The target is a YlqD family protein from Desulfitobacteriaceae.

Target sequence: MSSITIFRQILIKELITEGSKSNTTKQINKEINNVMDELKKFEDNKTKALTEASLRGSDQNQLDRFRQQFENNSSSYHLQRDELLQKLEAVSQFKIGEEIVLASVEGPYELQIGQTLQEATVAEIIIKDGIVVEIRNC

Starting minibinder: SRRSLFFFPLAVPASDPERAYKIIKKKLKQMGNEKAIKQLDRIYKRHPDDTEKLILFYFKVLQ

Modelled complex:
């Protein structure tokens, strides 16, 4: 046989534009608002649950367990918000025209006799404003 | 229908090894993966101009 199918890594890169920075910033802010809305719903449920448990005469151990469970789950929302704020700061520092690596995907590649190992190991897809503008076989 | 790029697992400059190293190291610290941090440091020390090697290492850790 003169060829074999292998799987190689394909890097997904974004070519940064003013538009891509603006759109990404808007989406991050939207997700932050979603997390804050979910946190508010969670805190309202916490207040209701603790009030109902207290009115029913739950002992202090039960109330402490409820509080701990709510604090553990609230911590998850705060972590999500902190991660989004860090992404927002990172996006603000992207330079127009630089390539930012976002992900790696795996795809099939037909490896043929005579090809270099470099051609066979990694490829790149360049996206500009949502459109593939270049494919590189490194 | 349109997915935001901020949902991708990484966002590092492709041609700036120092910035890429710092960002990847911060992510590995957040994961608590000390072995990966040591290996990242070794890769950067041996290949200080090779951003791609740092990036591919990180994706291998994520597997």
């Amino acid at each position: 046989m003169s060829s074999i199918t292998i799987f190689r890594q394909i890097l997904i890169k974004e070519l940064i534009t003013e538009g891509s920075k603006s759109n990404t910033t808007k989406q991050i802010n939207k997700e932050i608002n979603n997390v804050m809305d979910e946190l508010k719903k969670f805190e309202d449920n916490k207040t209701k649950a603790l009030t109902e448990a207290s009115l029913r005469g739950s002992d202090q151990n039960q109330l402490d367990r409820f509080r701990q469970q709510f604090e553990n789950n609230s911590s998850s929302y705060h972590l999500q918000r902190d991660e989004l704020l860090q992404k927002l700061e990172a996006v603000s520092q992207f330079k127009i025209g630089e390539e930012i690596v976002l992900a790696s995907v795996e795809g099939p590649y037909e490896l043929q006799i005579g090809q270099t190992l470099q051609e066979a190991t990694v490829a790149e897809i360049i996206i500009k404003d949502g459109i593939v503008v270049e494919i590189r076989n490194c | 229908s349109r997915r935001s790029l901020f949902f991708f697992p990484l966002a590092v400059p492709a041609s700036d090894p120092e910035r890429a190293y710092k960002i990847i190291k911060k992510k590995l610290k957040q994961m608590g993966n000390e072995k990966a941090i040591k290996q990242l440091d070794r890769i950067y020390k041996r290949h200080p101009d090779d951003t791609e090697k740092l990036i591919l290492f990180y994706f291998k850790v994520l597997q």

Every structure and binding effect described here is a computed prediction rather than a measurement.

## Design 1

What does p.Ala11Leu + p.Val12Ile + p.Ala14Ser, in the binder's N-terminal loop, do to complex formation? It is predicted to favour it. Ala11 only grazed the target, whereas Leu11 reaches target Lys87 and Phe94, plausibly burying more nonpolar surface. Binder Ile12 keeps the backbone hydrogen bond to target Val101, and Ser14 adds a hydrogen bond to the backbone of target Glu99. The mutations share the credit and become the running best.

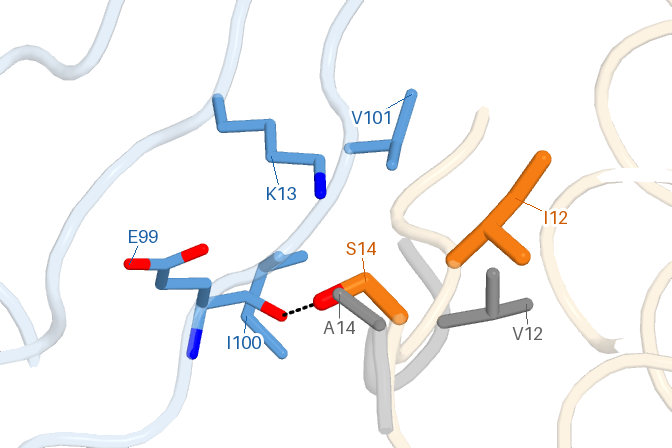
p.Ala14Ser and p.Val12Ile near target Lys13, Glu99 and Val101, with old side chains gray, new ones orange and target residues blue. In every panel, a dashed line is a polar contact in that particular model; some don't hold up in repeat predictions, and the text doesn't count them.

## Design 2

Does p.Ser4Tyr + p.Phe7Tyr + p.Ser15Lys compromise binding relative to the running best? Yes, the prediction says it does. In the loop, Tyr4 finds target Leu102 and Ile127, Tyr7 makes no lasting contact, and Lys15 lies near target Arg136, where like charges may repel. Binder Phe6 also loses target Ile28.

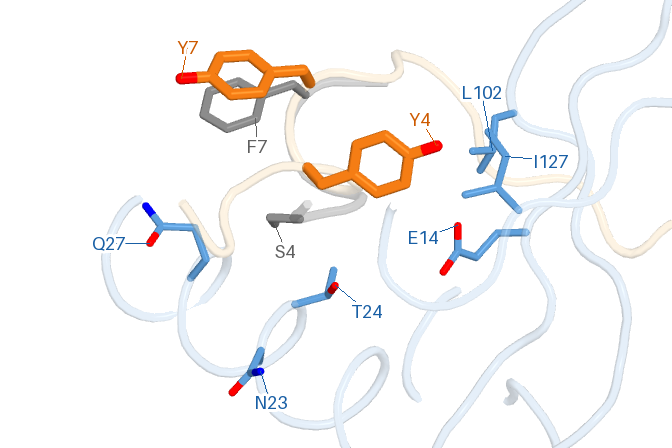
p.Ser4Tyr and p.Phe7Tyr with target Asn23, Gln27, Leu102 and Ile127.

## Design 3

In which direction does p.Ser4Asp + p.Phe59Leu push binding? Downward, in the model. Phe59, in the binder's third helix, covered target Leu11, Val101, Ala103 and Ser104. The smaller leucine keeps only Ser104, suggesting that this patch needs the ring's breadth. Binder Asp4 holds nothing steadily, and Leu5 loses target Glu14 and Thr24.

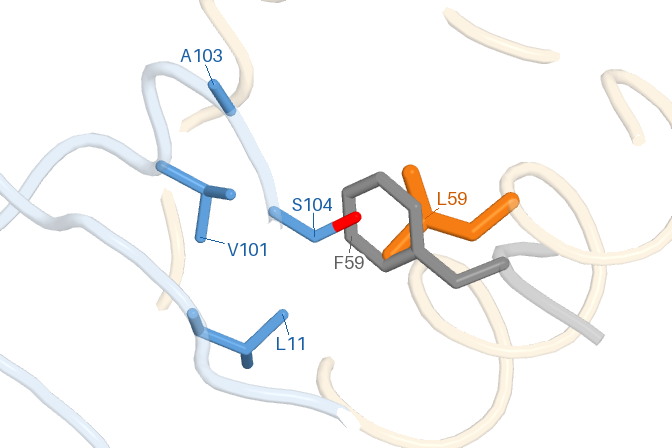
p.Phe59Leu with target Leu11, Val101, Ala103 and Ser104.

## Design 4

Would dropping p.Phe6Tyr + p.Phe7Tyr + p.Leu11Glu mean missing a better binder? No, predicted binding declines steeply, and the binder cannot be placed reliably. A carboxylate where binder Leu11 met target Phe94 may be costly to bury, even beside target Lys87, but the new tyrosines could also contribute.

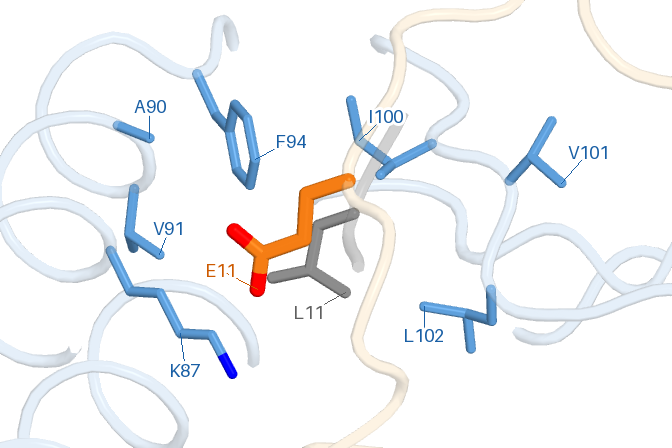
p.Leu11Glu with target Lys87, Val91 and Phe94.

## Design 5

Does p.Arg3Asn + p.Ser14Asp undermine what the running best does well? No, it is predicted to build on it, and it becomes the running best. Arg3 merely brushed the target, while the shorter Asn3 rests against target Ser20 and hydrogen-bonds to Asp129. Binder Asp14 forms a salt bridge with target Lys13, although nearby target Glu99 and Glu124 may offset that attraction.

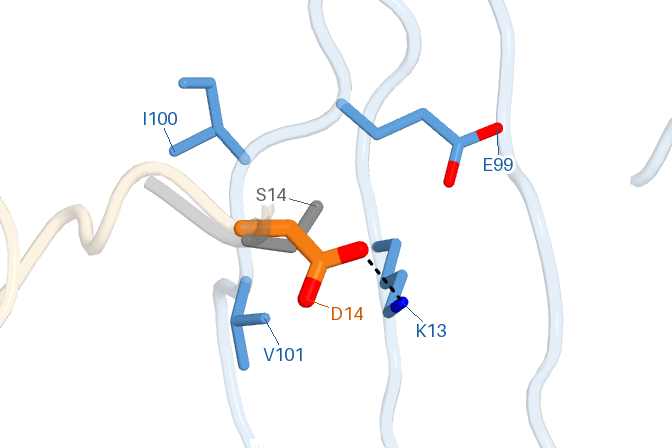
p.Ser14Asp with target Lys13 and Glu99.

## Design 6

With p.Leu11Ile + p.Glu52Ile, is binding tightened or loosened? Greatly loosened, by the look of the prediction. Binder Ile11 still meets target Lys87 and Phe94. In the third helix, Ile52 trades a like-charge encounter with target Glu124 for contact with target Leu11. Binder Phe6 loses target Leu84 and Gln30 loses its hydrogen bond to target Gln86, but the contacts hardly explain so large a fall.

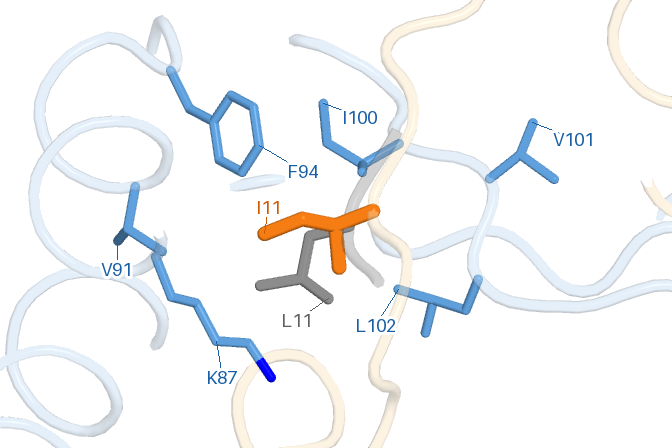
p.Leu11Ile with target Lys87 and Phe94.

## Design 7

How does complex formation respond to p.Asn3Ile + p.Ser4Arg + p.Asp14Ala? It is predicted to be strongly disfavoured. Binder residues 3 and 4 let go of target Ser20, Asn23 and Asp129, and Ala14 cannot form the salt bridge to target Lys13. The binder shifts, and its Leu5 leaves target Glu14 and Thr24, as though the loop has lost a polar anchor.

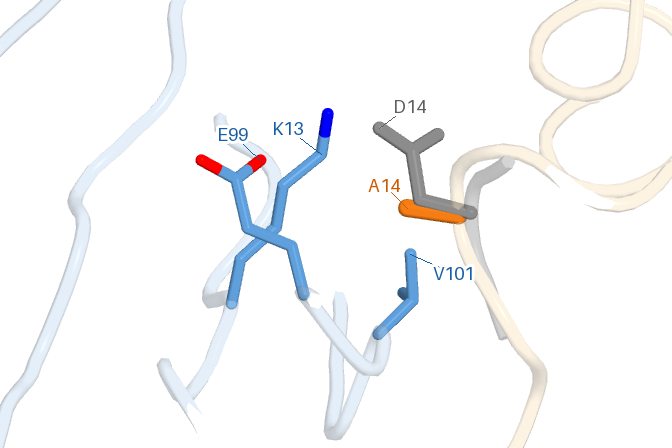
p.Asp14Ala with target Lys13, Glu99 and Val101.

## Design 8

Does p.Asp14Ser alone compromise binding? No, it is predicted to match the running best, which keeps Asp14. Serine gives up the salt bridge to target Lys13, but avoids the neighbouring negative charges and hydrogen-bonds to the backbone of target Glu99. This suggests that binder Asn3 supplied most of the gain in design 5.

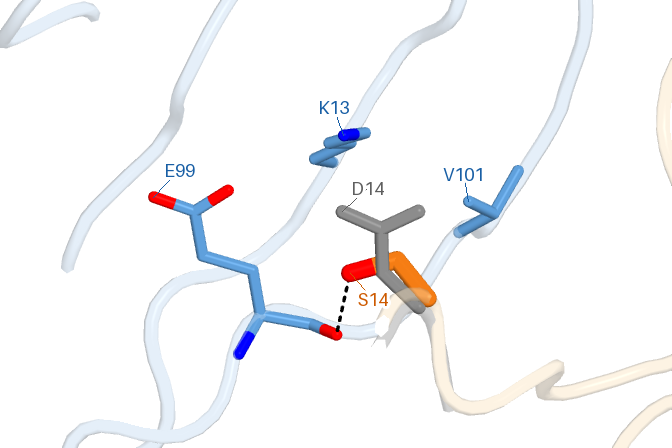
p.Asp14Ser with target Lys13, Glu99 and Val101.

## Design 9

Which way does p.Phe8Leu + p.Leu10Glu + p.Phe59Leu push binding? Sharply downward in the prediction, with no trustworthy arrangement of the complex. Binder Phe8 lay against target Leu102, Leu10 skimmed target Val101 and Leu102, and Phe59 covered the adjoining patch. Removing both rings while adding a charge probably suits this nonpolar strand poorly.

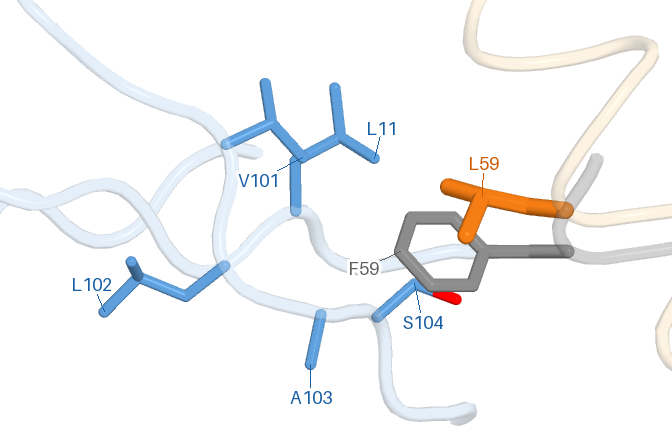
p.Phe59Leu with target Leu11, Val101, Ala103 and Ser104.

## Design 10

Would discarding p.Ile23His cost us a better binder? No, predicted binding is far weaker. Ile23, in the binder's first helix, only grazed target Ala90, and histidine makes no steady contact. Yet binder Ile55 loses target Leu11, and Leu56 loses target Val122. The more polar ring may disturb how the binder's own helices fit together.

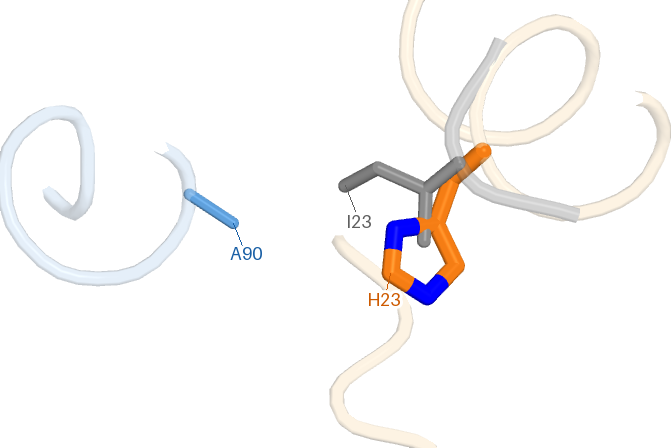
p.Ile23His with target Ala90.

## Design 11

Does p.Ser1Glu undermine the running best? No, it is predicted to keep pace, and Ser1 stays. At the binder's tip, serine brushes target Asn23 and glutamate brushes Asn23 and Gln27, so probably little depends on either side chain.

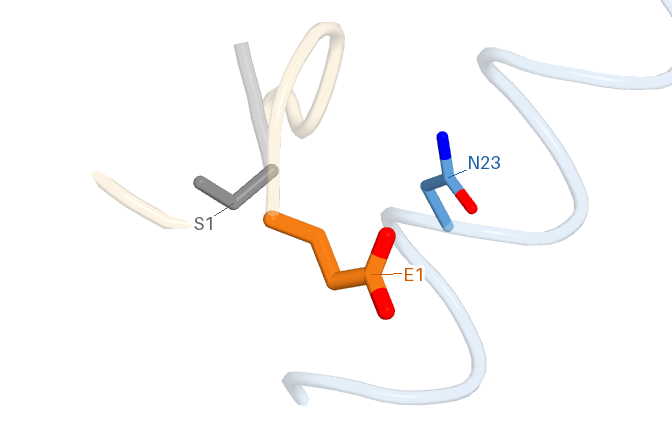
p.Ser1Glu with target Asn23.

## Design 12

Does p.Leu11Ala + p.Asp14Tyr + p.Arg19Gly tighten or loosen binding? It loosens it considerably in the model. Binder Ala11 keeps target Phe94 but loses Lys87, and Tyr14 replaces the salt bridge with packing against target Lys13 and Val101. Binder Gly19 loses arginine's salt bridge to target Glu98, and its flexibility may weaken the first helix. Any of these could contribute.

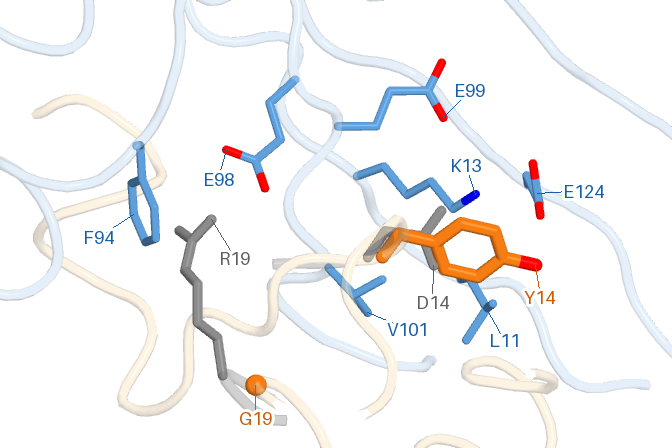
p.Asp14Tyr and p.Arg19Gly with target Lys13, Glu98, Glu99 and Val101.

## Design 13

What becomes of complex formation with p.Asn3Ala + p.Ser4Glu? It is predicted to be disfavoured. Binder Ala3 cannot hydrogen-bond to target Asp129, and Glu4 loses serine's contact with target Asn23. This fits a preference for small polar residues here, though their effects are not separated.

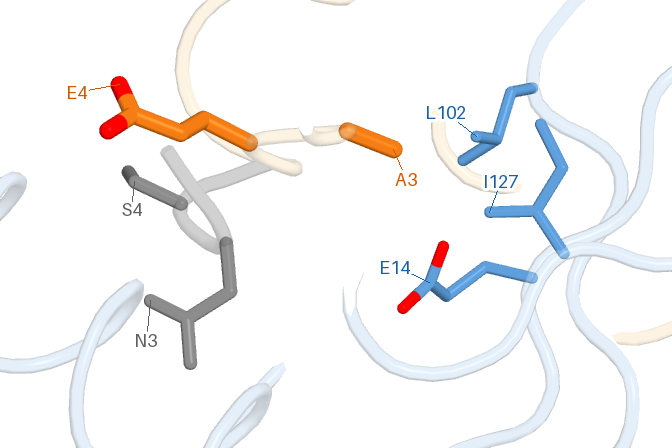
p.Asn3Ala and p.Ser4Glu with target Glu14, Leu102 and Ile127, the old binder laid onto the new pose.

## Design 14

Is binding compromised by p.Phe8Ala + p.Leu11Arg + p.Ile55Phe? Yes, severely in the prediction, which finds no dependable binding position. Binder Ala8 removes the ring that met target Leu102, and Arg11 puts a charge where leucine met target Lys87 and Phe94. Binder Phe55 may crowd the space that isoleucine filled against target Leu11 and Val101.

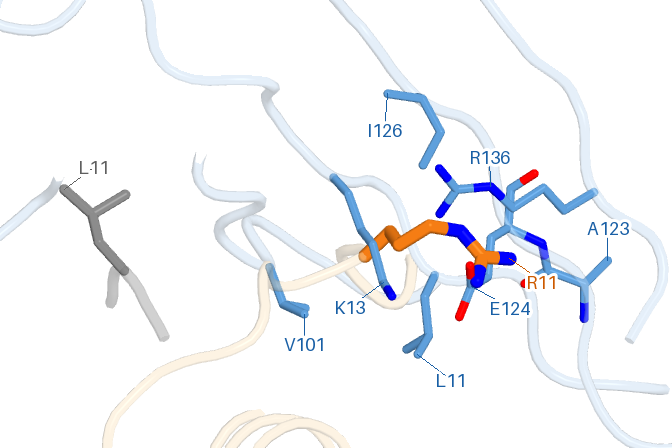
p.Leu11Arg laid onto the earlier design's pose, with target Leu11, Lys13, Glu124 and Arg136.

## Design 15

Where does p.Phe6Tyr + p.Phe8Trp + p.Asp14Asn push binding? Far downward, as modelled. Binder Tyr6 lacks phenylalanine's contact with target Leu84, Trp8 adds target Ala103, and Asn14 hydrogen-bonds to target Lys13 in place of the salt bridge. Binder Ser4, Gln30 and Ile55 also lose contacts, so the added bulk may unsettle the overall fit.

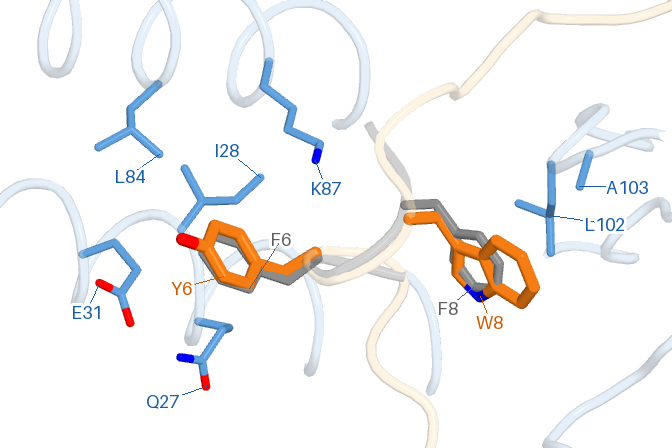
p.Phe6Tyr and p.Phe8Trp with target Ile28, Leu84, Lys87, Leu102 and Ala103.

## Design 16

If we set p.Leu10Ile aside, would we miss a better binder? Yes, it is predicted to bind better and becomes the running best. Either side chain only skims target Val101 and Leu102, but neighbouring binder Leu11 now also reaches target Ile100. Isoleucine's branching favours an extended backbone, which may position the loop along the target strand. The new contact alone is an incomplete explanation, since it also appears in designs 7, 10 and 15.

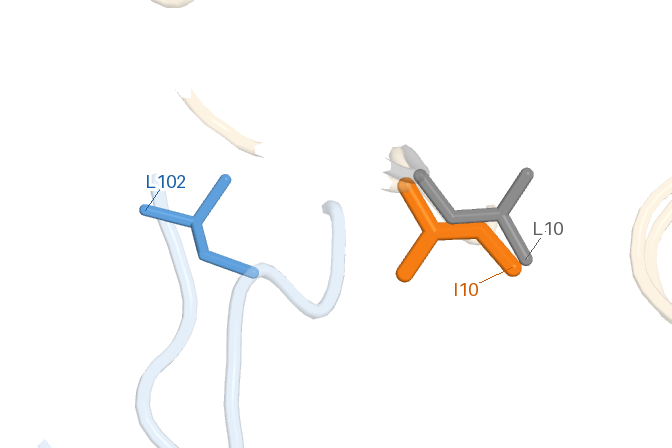
p.Leu10Ile with target Leu102.

## Design 17

Does p.Phe6Tyr by itself undermine the running best? No, it keeps pace in the prediction, and Phe6 stays. Both rings lie against target Gln27, Ile28, Glu31 and Leu84, with a backbone hydrogen bond to target Lys87, although binder Asn3 now loses its hydrogen bonds to target Asn23 and Asp129. The hydroxyl seems tolerated, pointing to the accompanying mutations in designs 4 and 15.

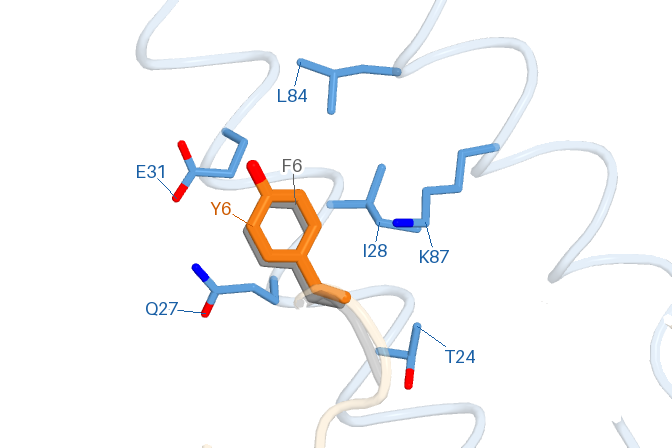
p.Phe6Tyr with target Gln27, Ile28, Glu31, Leu84 and Lys87.

## Design 18

With p.Arg2Lys + p.Phe6Tyr + p.Arg19Phe, is binding tighter or looser? Seemingly neither, in the model, so the running best stands. Binder Lys2 just reaches target Asn23, and Tyr6 keeps the ring's contacts. Arg19 only brushes target Gln93 in the running best, whereas Phe19 settles against target Ala90, Gln93 and Phe94. That extra packing brings no evident net gain.

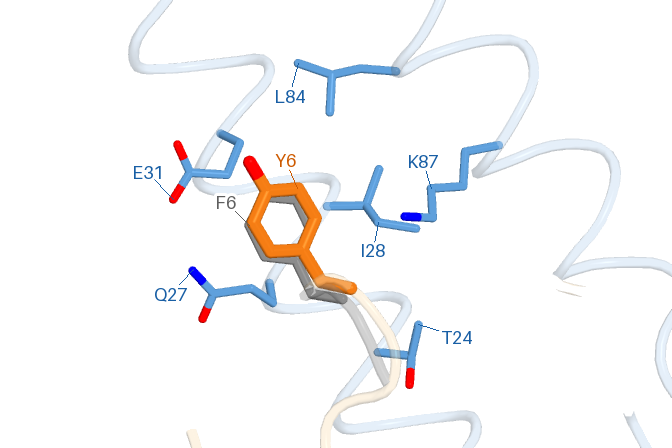
p.Phe6Tyr with target Thr24, Gln27, Ile28 and Leu84.

## What this target wants

Design 16 is the overall best, with a confidently modelled interface and far better predicted binding than the start. It carries p.Arg3Asn + p.Leu10Ile + p.Ala11Leu + p.Val12Ile + p.Ala14Asp.

Final sequence: SRNSLFFFPILIPDSDPERAYKIIKKKLKQMGNEKAIKQLDRIYKRHPDDTEKLILFYFKVLQ

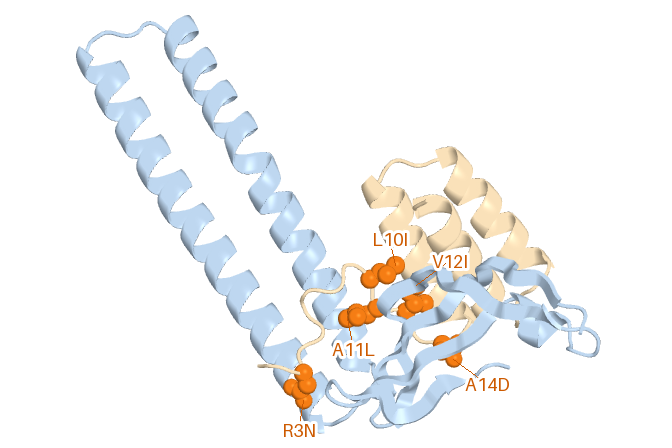
The final complex, with the target pale blue, the binder pale orange and side chains that differ from the start as orange spheres.

The predictions favour an extended binder loop whose backbone at positions 12 and 14 pairs with target Val101 and Glu99. Its nonpolar contacts come from Leu5, phenylalanine or tyrosine at 6 against the target's helices, Phe8 on target Leu102, and Leu11 against target Lys87, Phe94 and Ile100. Isoleucine is preferred to leucine at binder position 10. Small polar residues suit the loop's ends: Asn3 near target Asp129, Ser4 near target Asn23, and aspartate or serine at 14.

In the binder's helices, the predictions favour keeping Ile23, along with Ile55, Leu56 and Phe59 over the patch around target Leu11 and Val101. They disfavour histidine at 23 and, on evidence from combined mutations only, charges at binder positions 10 and 11, bulk or charge at 4, and replacing Phe8 or Phe59.